The target was a putative Zn-dependent protease from Verrucomicrobiota, or possibly a single domain of it. Its binding site was a mostly helical surface on which nonpolar patches lay among charged side chains.

Target sequence: MSDTPAPTVEELYDEASGHVALGELPEAIALYRRCVALQPDHFDSWHALGMALLRHGEVKEAIGAGLMATTLQPNDLLAWTALSQMYVTNKQIAEAEDAKSKARILSLGGKVVK

The starting design was a minibinder of 76 residues: MSKKEREKRGKRENRFLREVLERFKEIAQGVDDEEEAAEIFDRFVDEFWDIKDSLDDGVDFEELEDKFERLLDRYR

Predicted complex (target, then binder):
Amino acid sequence: MSDTPAPTVEELYDEASGHVALGELPEAIALYRRCVALQPDHFDSWHALGMALLRHGEVKEAIGAGLMATTLQPNDLLAWTALSQMYVTNKQIAEAEDAKSKARILSLGGKVVK
Amino acid sequence: MSKKEREKRGKRENRFLREVLERFKEIAQGVDDEEEAAEIFDRFVDEFWDIKDSLDDGVDFEELEDKFERLLDRYR
């Protein structure tokens, strides 16, 4: 085993974000997966994982991560708009419209009931 | 680009996307007619993702900011 201290979720998240900035999506995805494995309720990592998976073309797995993000933060506007886009990309139009309606509620100052 | 610099850029890009949506949210909340606000929101979200998708080819962050500022200006 390595003598190096294990990375924190935040260190892995920051490194993954650096890969996203360079368009190195497989590397970012691997690191975000480690983040959510270490901390399954880490909203930022689930959201970022979903976005990276969507860009990489892994749309069904992206939806799973996007659903986790909206479960963890049901009043996050970006999370719902991202989930809607994932459903559009996967041609699940009814689900996309449902997610977009949640985002619309938030954009008008409302709240999403869990 | 150094490791620290690309990490800061990646986090700044995500923060900017959230800022764009928050600024648009203020625009939408200023529209009295709920149906009109909803129509404006639907159009904005489509354009938001069009811009975001165009960046898959590694577009410069300054170009990203410019595209989103122009988008927001159209709804102001």
């Amino acid at each position: 085993m390595s003598d190096t201290p294990a990375p924190t979720v935040e260190e892995l998240y920051d490194e993954a974000s650096g890969h996203v900035a360079l368009g190195e999506l497989p590397e970012a995805i691997a690191l975000y997966r480690r983040c959510v494995a270490l901390q399954p309720d880490h909203f930022d990592s689930w959201h970022a994982l979903g976005m990276a998976l969507l860009r990489h073309g892994e749309v069904k797995e992206a939806i799973g991560a996007g659903l986790m993000a909206t479960t963890l933060q049901p009043n996050d506007l970006l999370a719902w708009t991202a989930l809607s886009q994932m459903y559009v990309t996967n041609k699940q139009i009814a689900e996309a419209e449902d997610a977009k309606s949640k985002a619309r509620i938030l954009s008008l100052g409302g709240k999403v009931v869990k | 680009m150094s490791k620290k610099e690309r990490e800061k850029r990646g986090k700044r890009e995500n923060r900017f996307l959230r800022e764009v949506l928050e600024r648009f949210k203020e625009i939408a909340q200023g529209v009295d007619d709920e149906e009109e606000a909803a129509e404006i929101f639907d159009r904005f979200v489509d354009e938001f993702w069009d811009i975001k998708d165009s960046l898959d080819d590694g577009v410069d962050f300054e170009e990203l900011e410019d595209k989103f500022e122009r988008l927001l200006d159209r709804y102001r």

Helix 1 of the binder ran from the target's Asp14 and Glu15 past its Leu77 and Leu78 to its Ser107. Helix 2 faced the target's Thr81 and Gln85 and its basic Lys100 and Arg104. All structures and binding effects described here were computed, not measured. Each trial mutated the best binder so far, called the template.

## Trial 1

Arg6→His + Gly10→Asp + Ala38→Trp left a far weaker predicted binder. Arg6 had rested on the target's Gly18 and Leu22, Gly10 near its Ser17 and Ala21, and Ala38 on its Arg104. No reliable pose emerged, so crowding by the larger residues at 10 and 38 was only a possibility. The starting design remained the template.

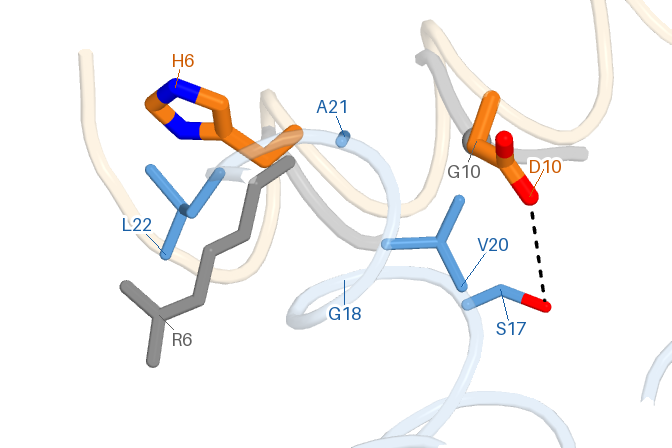
Arg6→His and Gly10→Asp near target Ser17, Gly18, Ala21 and Leu22, with old side chains gray, new ones orange and target residues blue. Only one of the repeated predictions is pictured each time, with dashes for its possible hydrogen bonds; the text goes by what most predictions agree on, which may be fewer bonds.

## Trial 2

Next to the template, the Glu34→Trp + Phe41→Met variant was predicted to bind much worse, and it was dropped. On helix 2, Phe41 had lain against the target's Leu77, Ala103, Arg104 and Ser107, whereas methionine reached only Leu77 and Ser107. Position 34 grazed target Leu108 either way. Reduced packing may have mattered, although the tryptophan could have shared the blame.

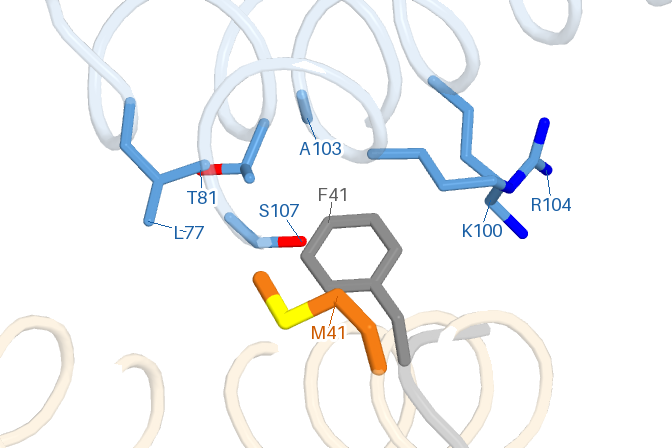
Phe41→Met among target Leu77, Ala103, Arg104 and Ser107.

## Trial 3

For Asp46→Gln + Phe48→Ile, binding was expected to fall sharply, so the template stood. Neutral glutamine gave up the salt bridge to target Lys100, and the smaller isoleucine lost the packing on target Leu78. Neither helix 2 residue found a steady new partner, which plausibly explained the decline.

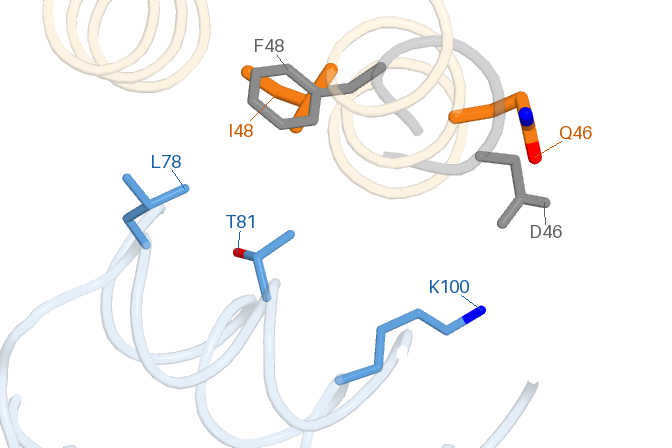
Asp46→Gln and Phe48→Ile with target Leu78, Thr81 and Lys100.

## Trial 4

The prediction was that Glu7→Tyr + Lys25→Tyr + Val45→Gln greatly weakened binding, and the set was discarded. On helix 1, Tyr7 removed a like-charge pairing with target Asp14 but also the packing on it, while Tyr25 added contact with target Leu77. On helix 2, Gln45 lost valine's packing on target Lys100 and only brushed target Thr81, perhaps because a polar amide suited that spot poorly.

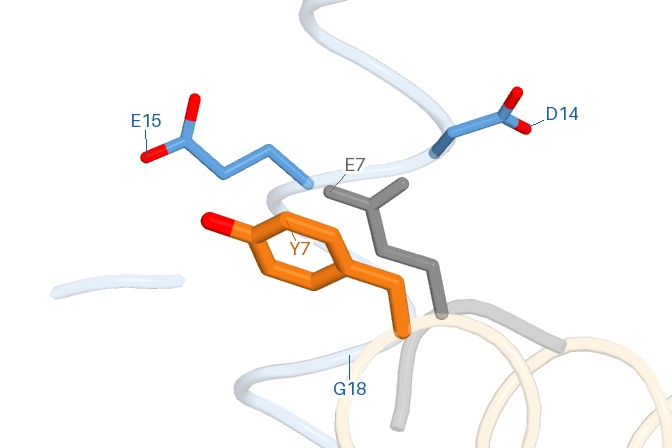
Glu7→Tyr beside target Asp14, Glu15 and Gly18.

## Trial 5

Arg18→Lys + Lys25→Met made the binder much weaker in the model and was not retained. Both positions lay on helix 1. Lys18 preserved the salt bridge to target Asp76 and the packing on target Leu78, and Met25 touched the target's Leu77 as well as Ser107. A bridge to target Arg55 merely passed from binder Asp56 to Asp57. These contacts did not explain the loss.

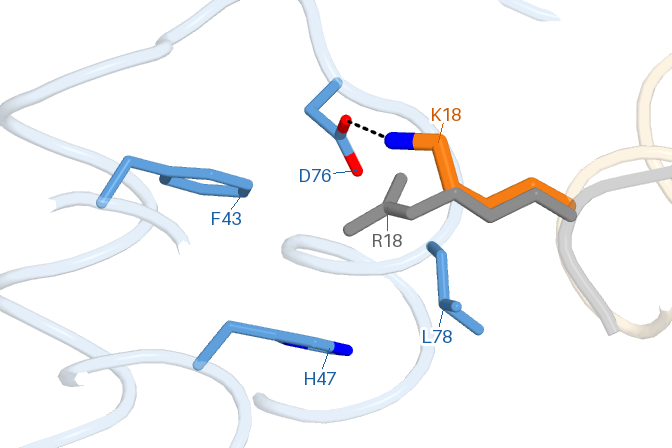
Arg18→Lys near target Phe43, His47, Asp76 and Leu78.

## Trial 6

Compared with the template, Arg18→Met + Phe41→Tyr + Asp46→Trp gave far poorer computed binding and was set aside. The variant could not be placed with confidence. It lacked the charges that had paired with the target's Asp76 and Lys100, a likely cost, and the effect of the added hydroxyl at 41 could not be separated from this.

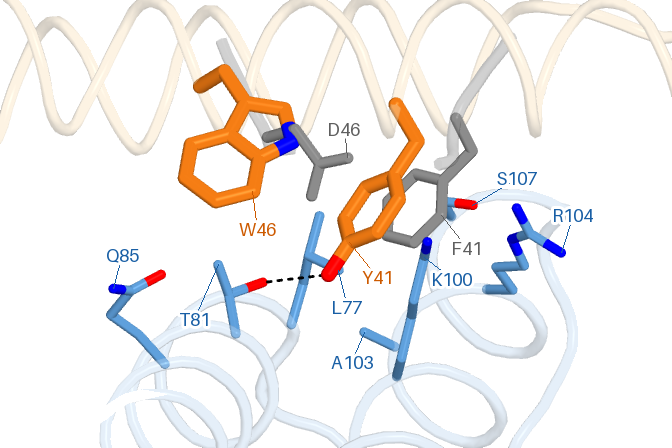
Phe41→Tyr and Asp46→Trp with target Leu77, Lys100, Arg104 and Ser107.

## Trial 7

With Glu34→Ile + Ala38→Trp + Phe41→Gln, the model expected a steep fall in binding, and the template was kept. Ile34 still skimmed target Leu108, and Trp38 still met target Arg104. Gln41 hydrogen-bonded to the target's Ser107 and Ala103 backbone but lost its Leu77, and binder Asp46 lost its bridge to target Lys100. The new polar bonds apparently did not repay these losses.

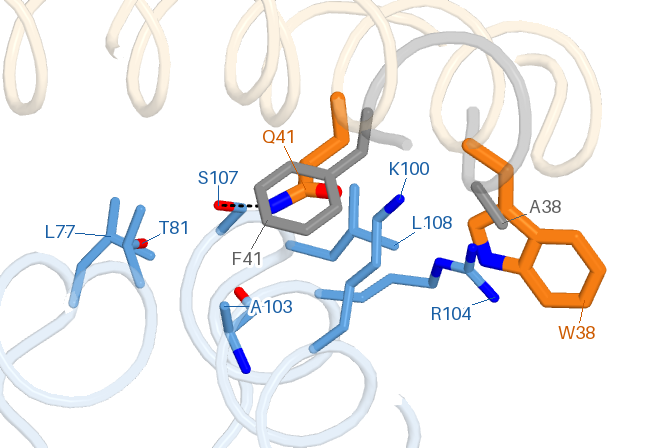
Phe41→Gln and Ala38→Trp near target Leu77, Ala103, Arg104 and Ser107.

## Trial 8

Arg6→Pro + Ala28→Leu + Asp42→Glu was predicted to weaken binding and went no further. Pro6 kept contact with the target's Gly18 and Leu22, Leu28 settled against its Ser107 and Leu108, and Glu42 bridged to its Lys100 as well as Arg104. However, binder Gln29 lost its hydrogen bond to the target's Ser107 backbone, and binder Ala38 and Phe41 lost some packing. These losses, or proline's tendency to disturb helices, may have outweighed the gains.

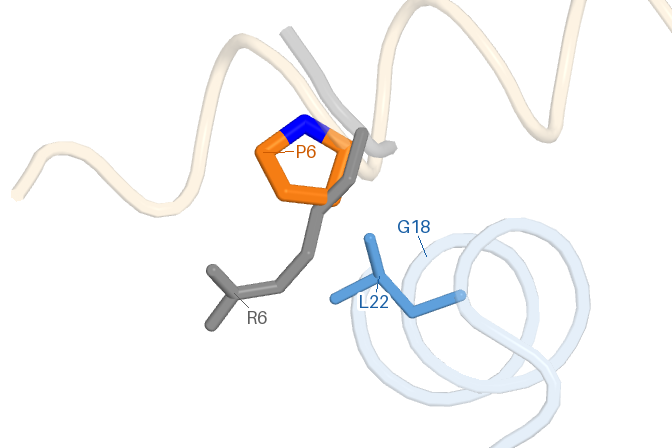
Arg6→Pro beside target Gly18 and Leu22.

## Trial 9

Glu7→Tyr + Val45→Glu + Trp49→Met produced a far weaker binder by prediction and was rejected. Trp49, on helix 2, had covered the target's Met51, Thr81, Ala82 and Gln85. Methionine offered less surface, and Glu45 put a charge where valine had packed. Either could have hurt, as could Tyr7, but there was no dependable pose to examine.

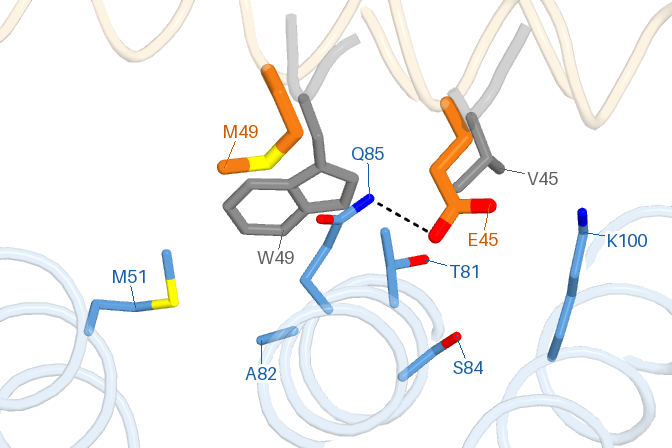
Trp49→Met and Val45→Glu with target Met51, Thr81, Gln85 and Lys100.

## Trial 10

Relative to the template, the Glu7→Asp + Trp49→Gln + Leu55→Trp variant bound worse in the calculation and was not adopted. The shorter Asp7 lost target Glu15, and position 55 remained at the fringe of target Arg55. Gln49 left the target's Met51 and Ala82 but hydrogen-bonded to its Gln85 and Thr81 backbone. Binder Lys52 and Asp53 also bonded to that Gln85, so a polar network may have partly replaced the ring.

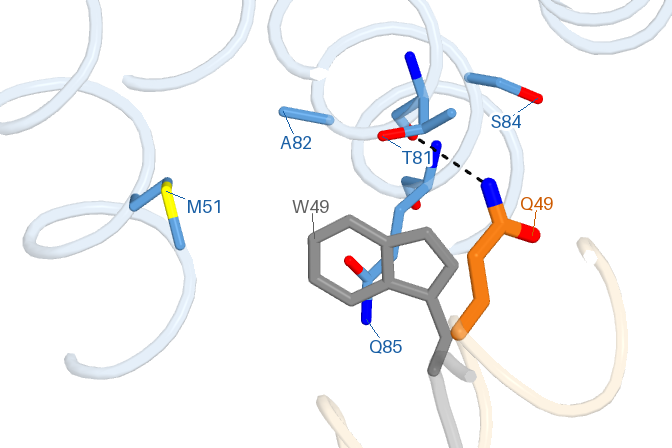
Trp49→Gln among target Met51, Thr81, Ala82 and Gln85.

## Trial 11

For Leu21→Ile + Trp49→Ser + Asp53→Gln, predicted binding dropped heavily, leaving the template in place. Leu21, on helix 1, had nestled against the target's Leu77 and Leu78, while Asp53 had scarcely reached its Gln85. The new pose was uncertain, but losing the large ring at 49 and changing the branching at 21 were both plausible causes.

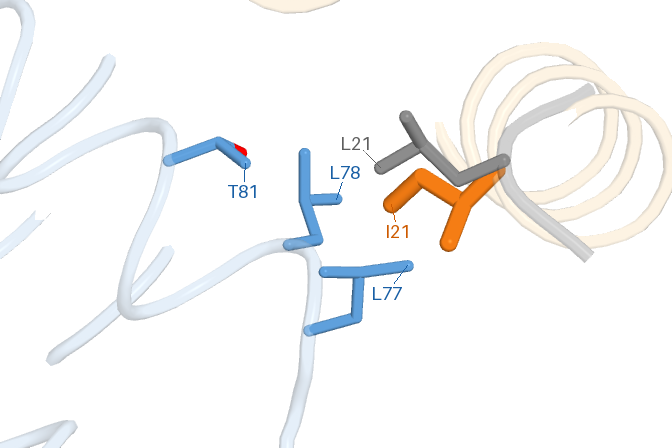
Leu21→Ile near target Leu77, Leu78 and Thr81, with the variant overlaid on the template's pose.

## Trial 12

The calculation suggested that Arg18→His + Lys25→Thr + Asp42→Arg severely weakened binding, and none was kept. No trustworthy complex was obtained. By inference, the shorter, mostly neutral histidine would pair poorly with target Asp76, and threonine might fall short of target Ser107. Arg42 would set a positive charge against the target's Lys100 and Arg104.

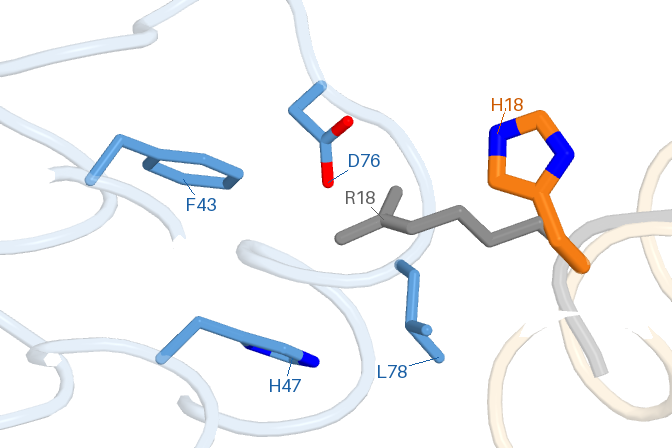
Arg18→His near target Phe43, Asp76 and Leu78, with the variant overlaid on the template's pose.

## Trial 13

Leu21→Ile + Phe41→Glu left the binder with much lower predicted affinity and was abandoned. Both original residues had touched target Leu77, one from each helix. Reshaping one and charging the other may have disrupted this nonpolar cluster, although the variant had no convincing pose to confirm it.

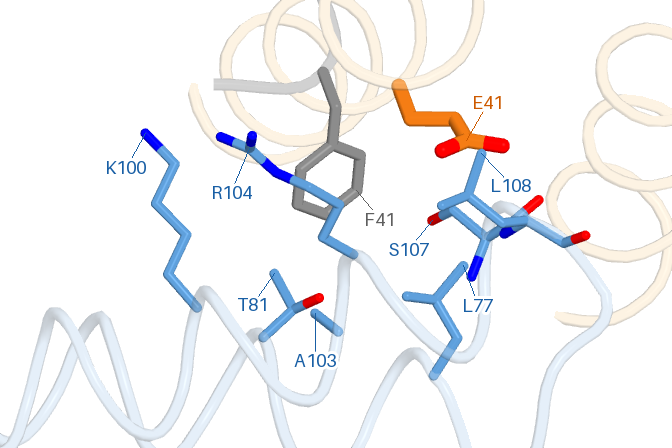
Phe41→Glu with target Leu77, Ala103, Arg104 and Ser107.

## Trial 14

Next to the template, the Arg9→Met + Val45→Ile variant was predicted to bind better, and it became the new template. Met9, on helix 1, lay on target Ala21 as arginine had. Ile45 kept target Lys100 and also reached target Thr81, while binder Lys11 gained contact with target Tyr13. A slightly larger nonpolar residue may have filled the space at 45 better, but neither mutation was tested alone.

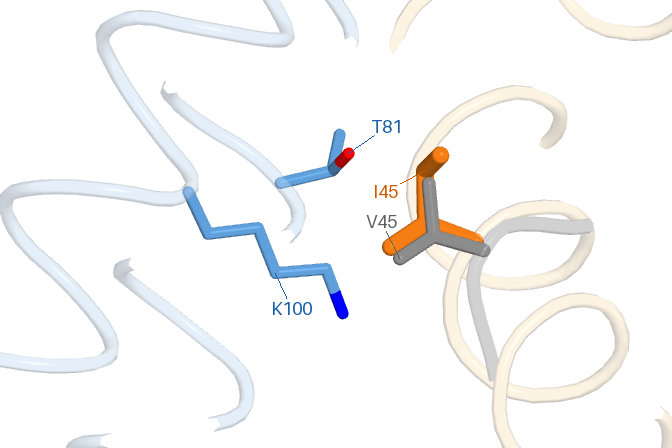
Val45→Ile beside target Thr81 and Lys100.

## Trial 15

For Arg6→Trp + Phe41→Ser + Trp49→Tyr, the model expected binding to hold about level, so the template did not change. Trp6 traded the target's Gly18 for Ala21 while keeping Leu22. Ser41 exchanged the ring's packing for a hydrogen bond to target Ser107, and binder Ile45 now reached target Ala103. Tyr49 lost the target's Met51 and Ala82, kept its Thr81 and Gln85, and hydrogen-bonded to its Ser84. Phe41 thus appeared replaceable in this setting, possibly because other contacts compensated.

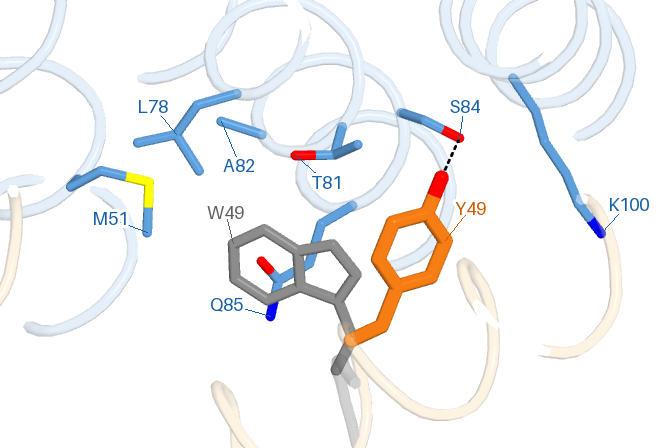
Trp49→Tyr among target Met51, Thr81, Ser84 and Gln85.

## Trial 16

The prediction was that Arg6→Ala + Ala38→Glu + Lys52→Gln strengthened binding, and all three were carried forward. Ala6 still sat on the target's Gly18 and Leu22, Glu38 packed against its Arg104 without a salt bridge, and Gln52, like the lysine, hardly touched its Met51. Elsewhere, binder Met1 and Glu13 gained the target's Leu22 and Ala21, respectively. Target Tyr13 lost binder Lys11 but hydrogen-bonded to binder Asn14. Small, helix-favoring alanine may have let helix 1 settle, and glutamate may have suited its basic neighbor, but their shares were unresolved.

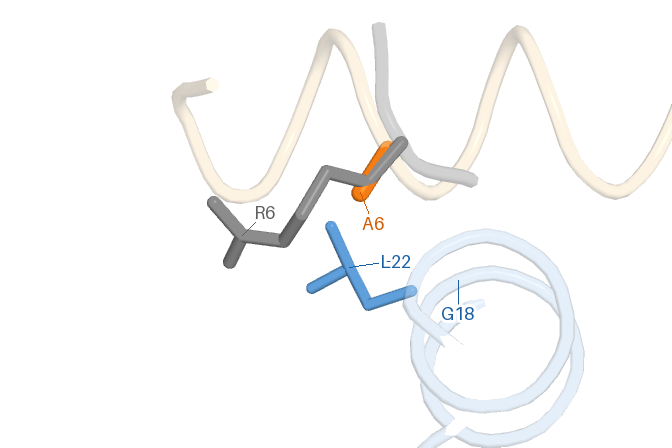
Arg6→Ala beside target Gly18 and Leu22.

## The resulting design

The best design came from trial 16 and was predicted to bind far better than the start. It carried Arg6→Ala + Arg9→Met + Ala38→Glu + Val45→Ile + Lys52→Gln.

Final sequence: MSKKEAEKMGKRENRFLREVLERFKEIAQGVDDEEEAEEIFDRFIDEFWDIQDSLDDGVDFEELEDKFERLLDRYR

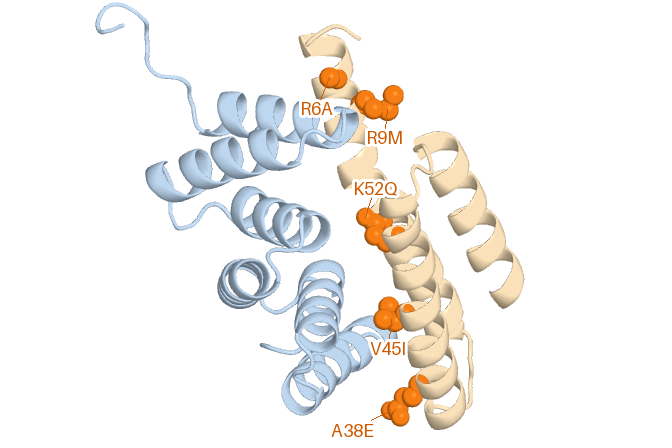
The whole final complex, with the target pale blue, the binder pale orange and side chains that differ from the start as orange spheres.

Because mutations always came in groups, the preferences at single positions were inferences. On binder helix 1, the predictions favored alanine at 6 and methionine at 9 against the target's Gly18, Ala21 and Leu22, although a variant with tryptophan at 6 held level. They also favored keeping Arg18 opposite target Asp76 and Leu21 on the target's Leu77 and Leu78.

On helix 2, they favored acidic residues at 38, 42 and 46 facing the target's Lys100 and Arg104, nonpolar isoleucine at 45, and an aromatic ring at 49 over the target's Thr81 and Gln85. Phenylalanine at 41 supplied broad packing, and serine was its only replacement to appear without a predicted loss.

The predictions argued against removing the salt bridges at binder positions 18, 42 and 46, and against isoleucine at 21, tryptophan at 38, polar residues at 45 and nonaromatic ones at 49. Added contacts alone were a poor guide, since several variants gained them and still lost predicted affinity.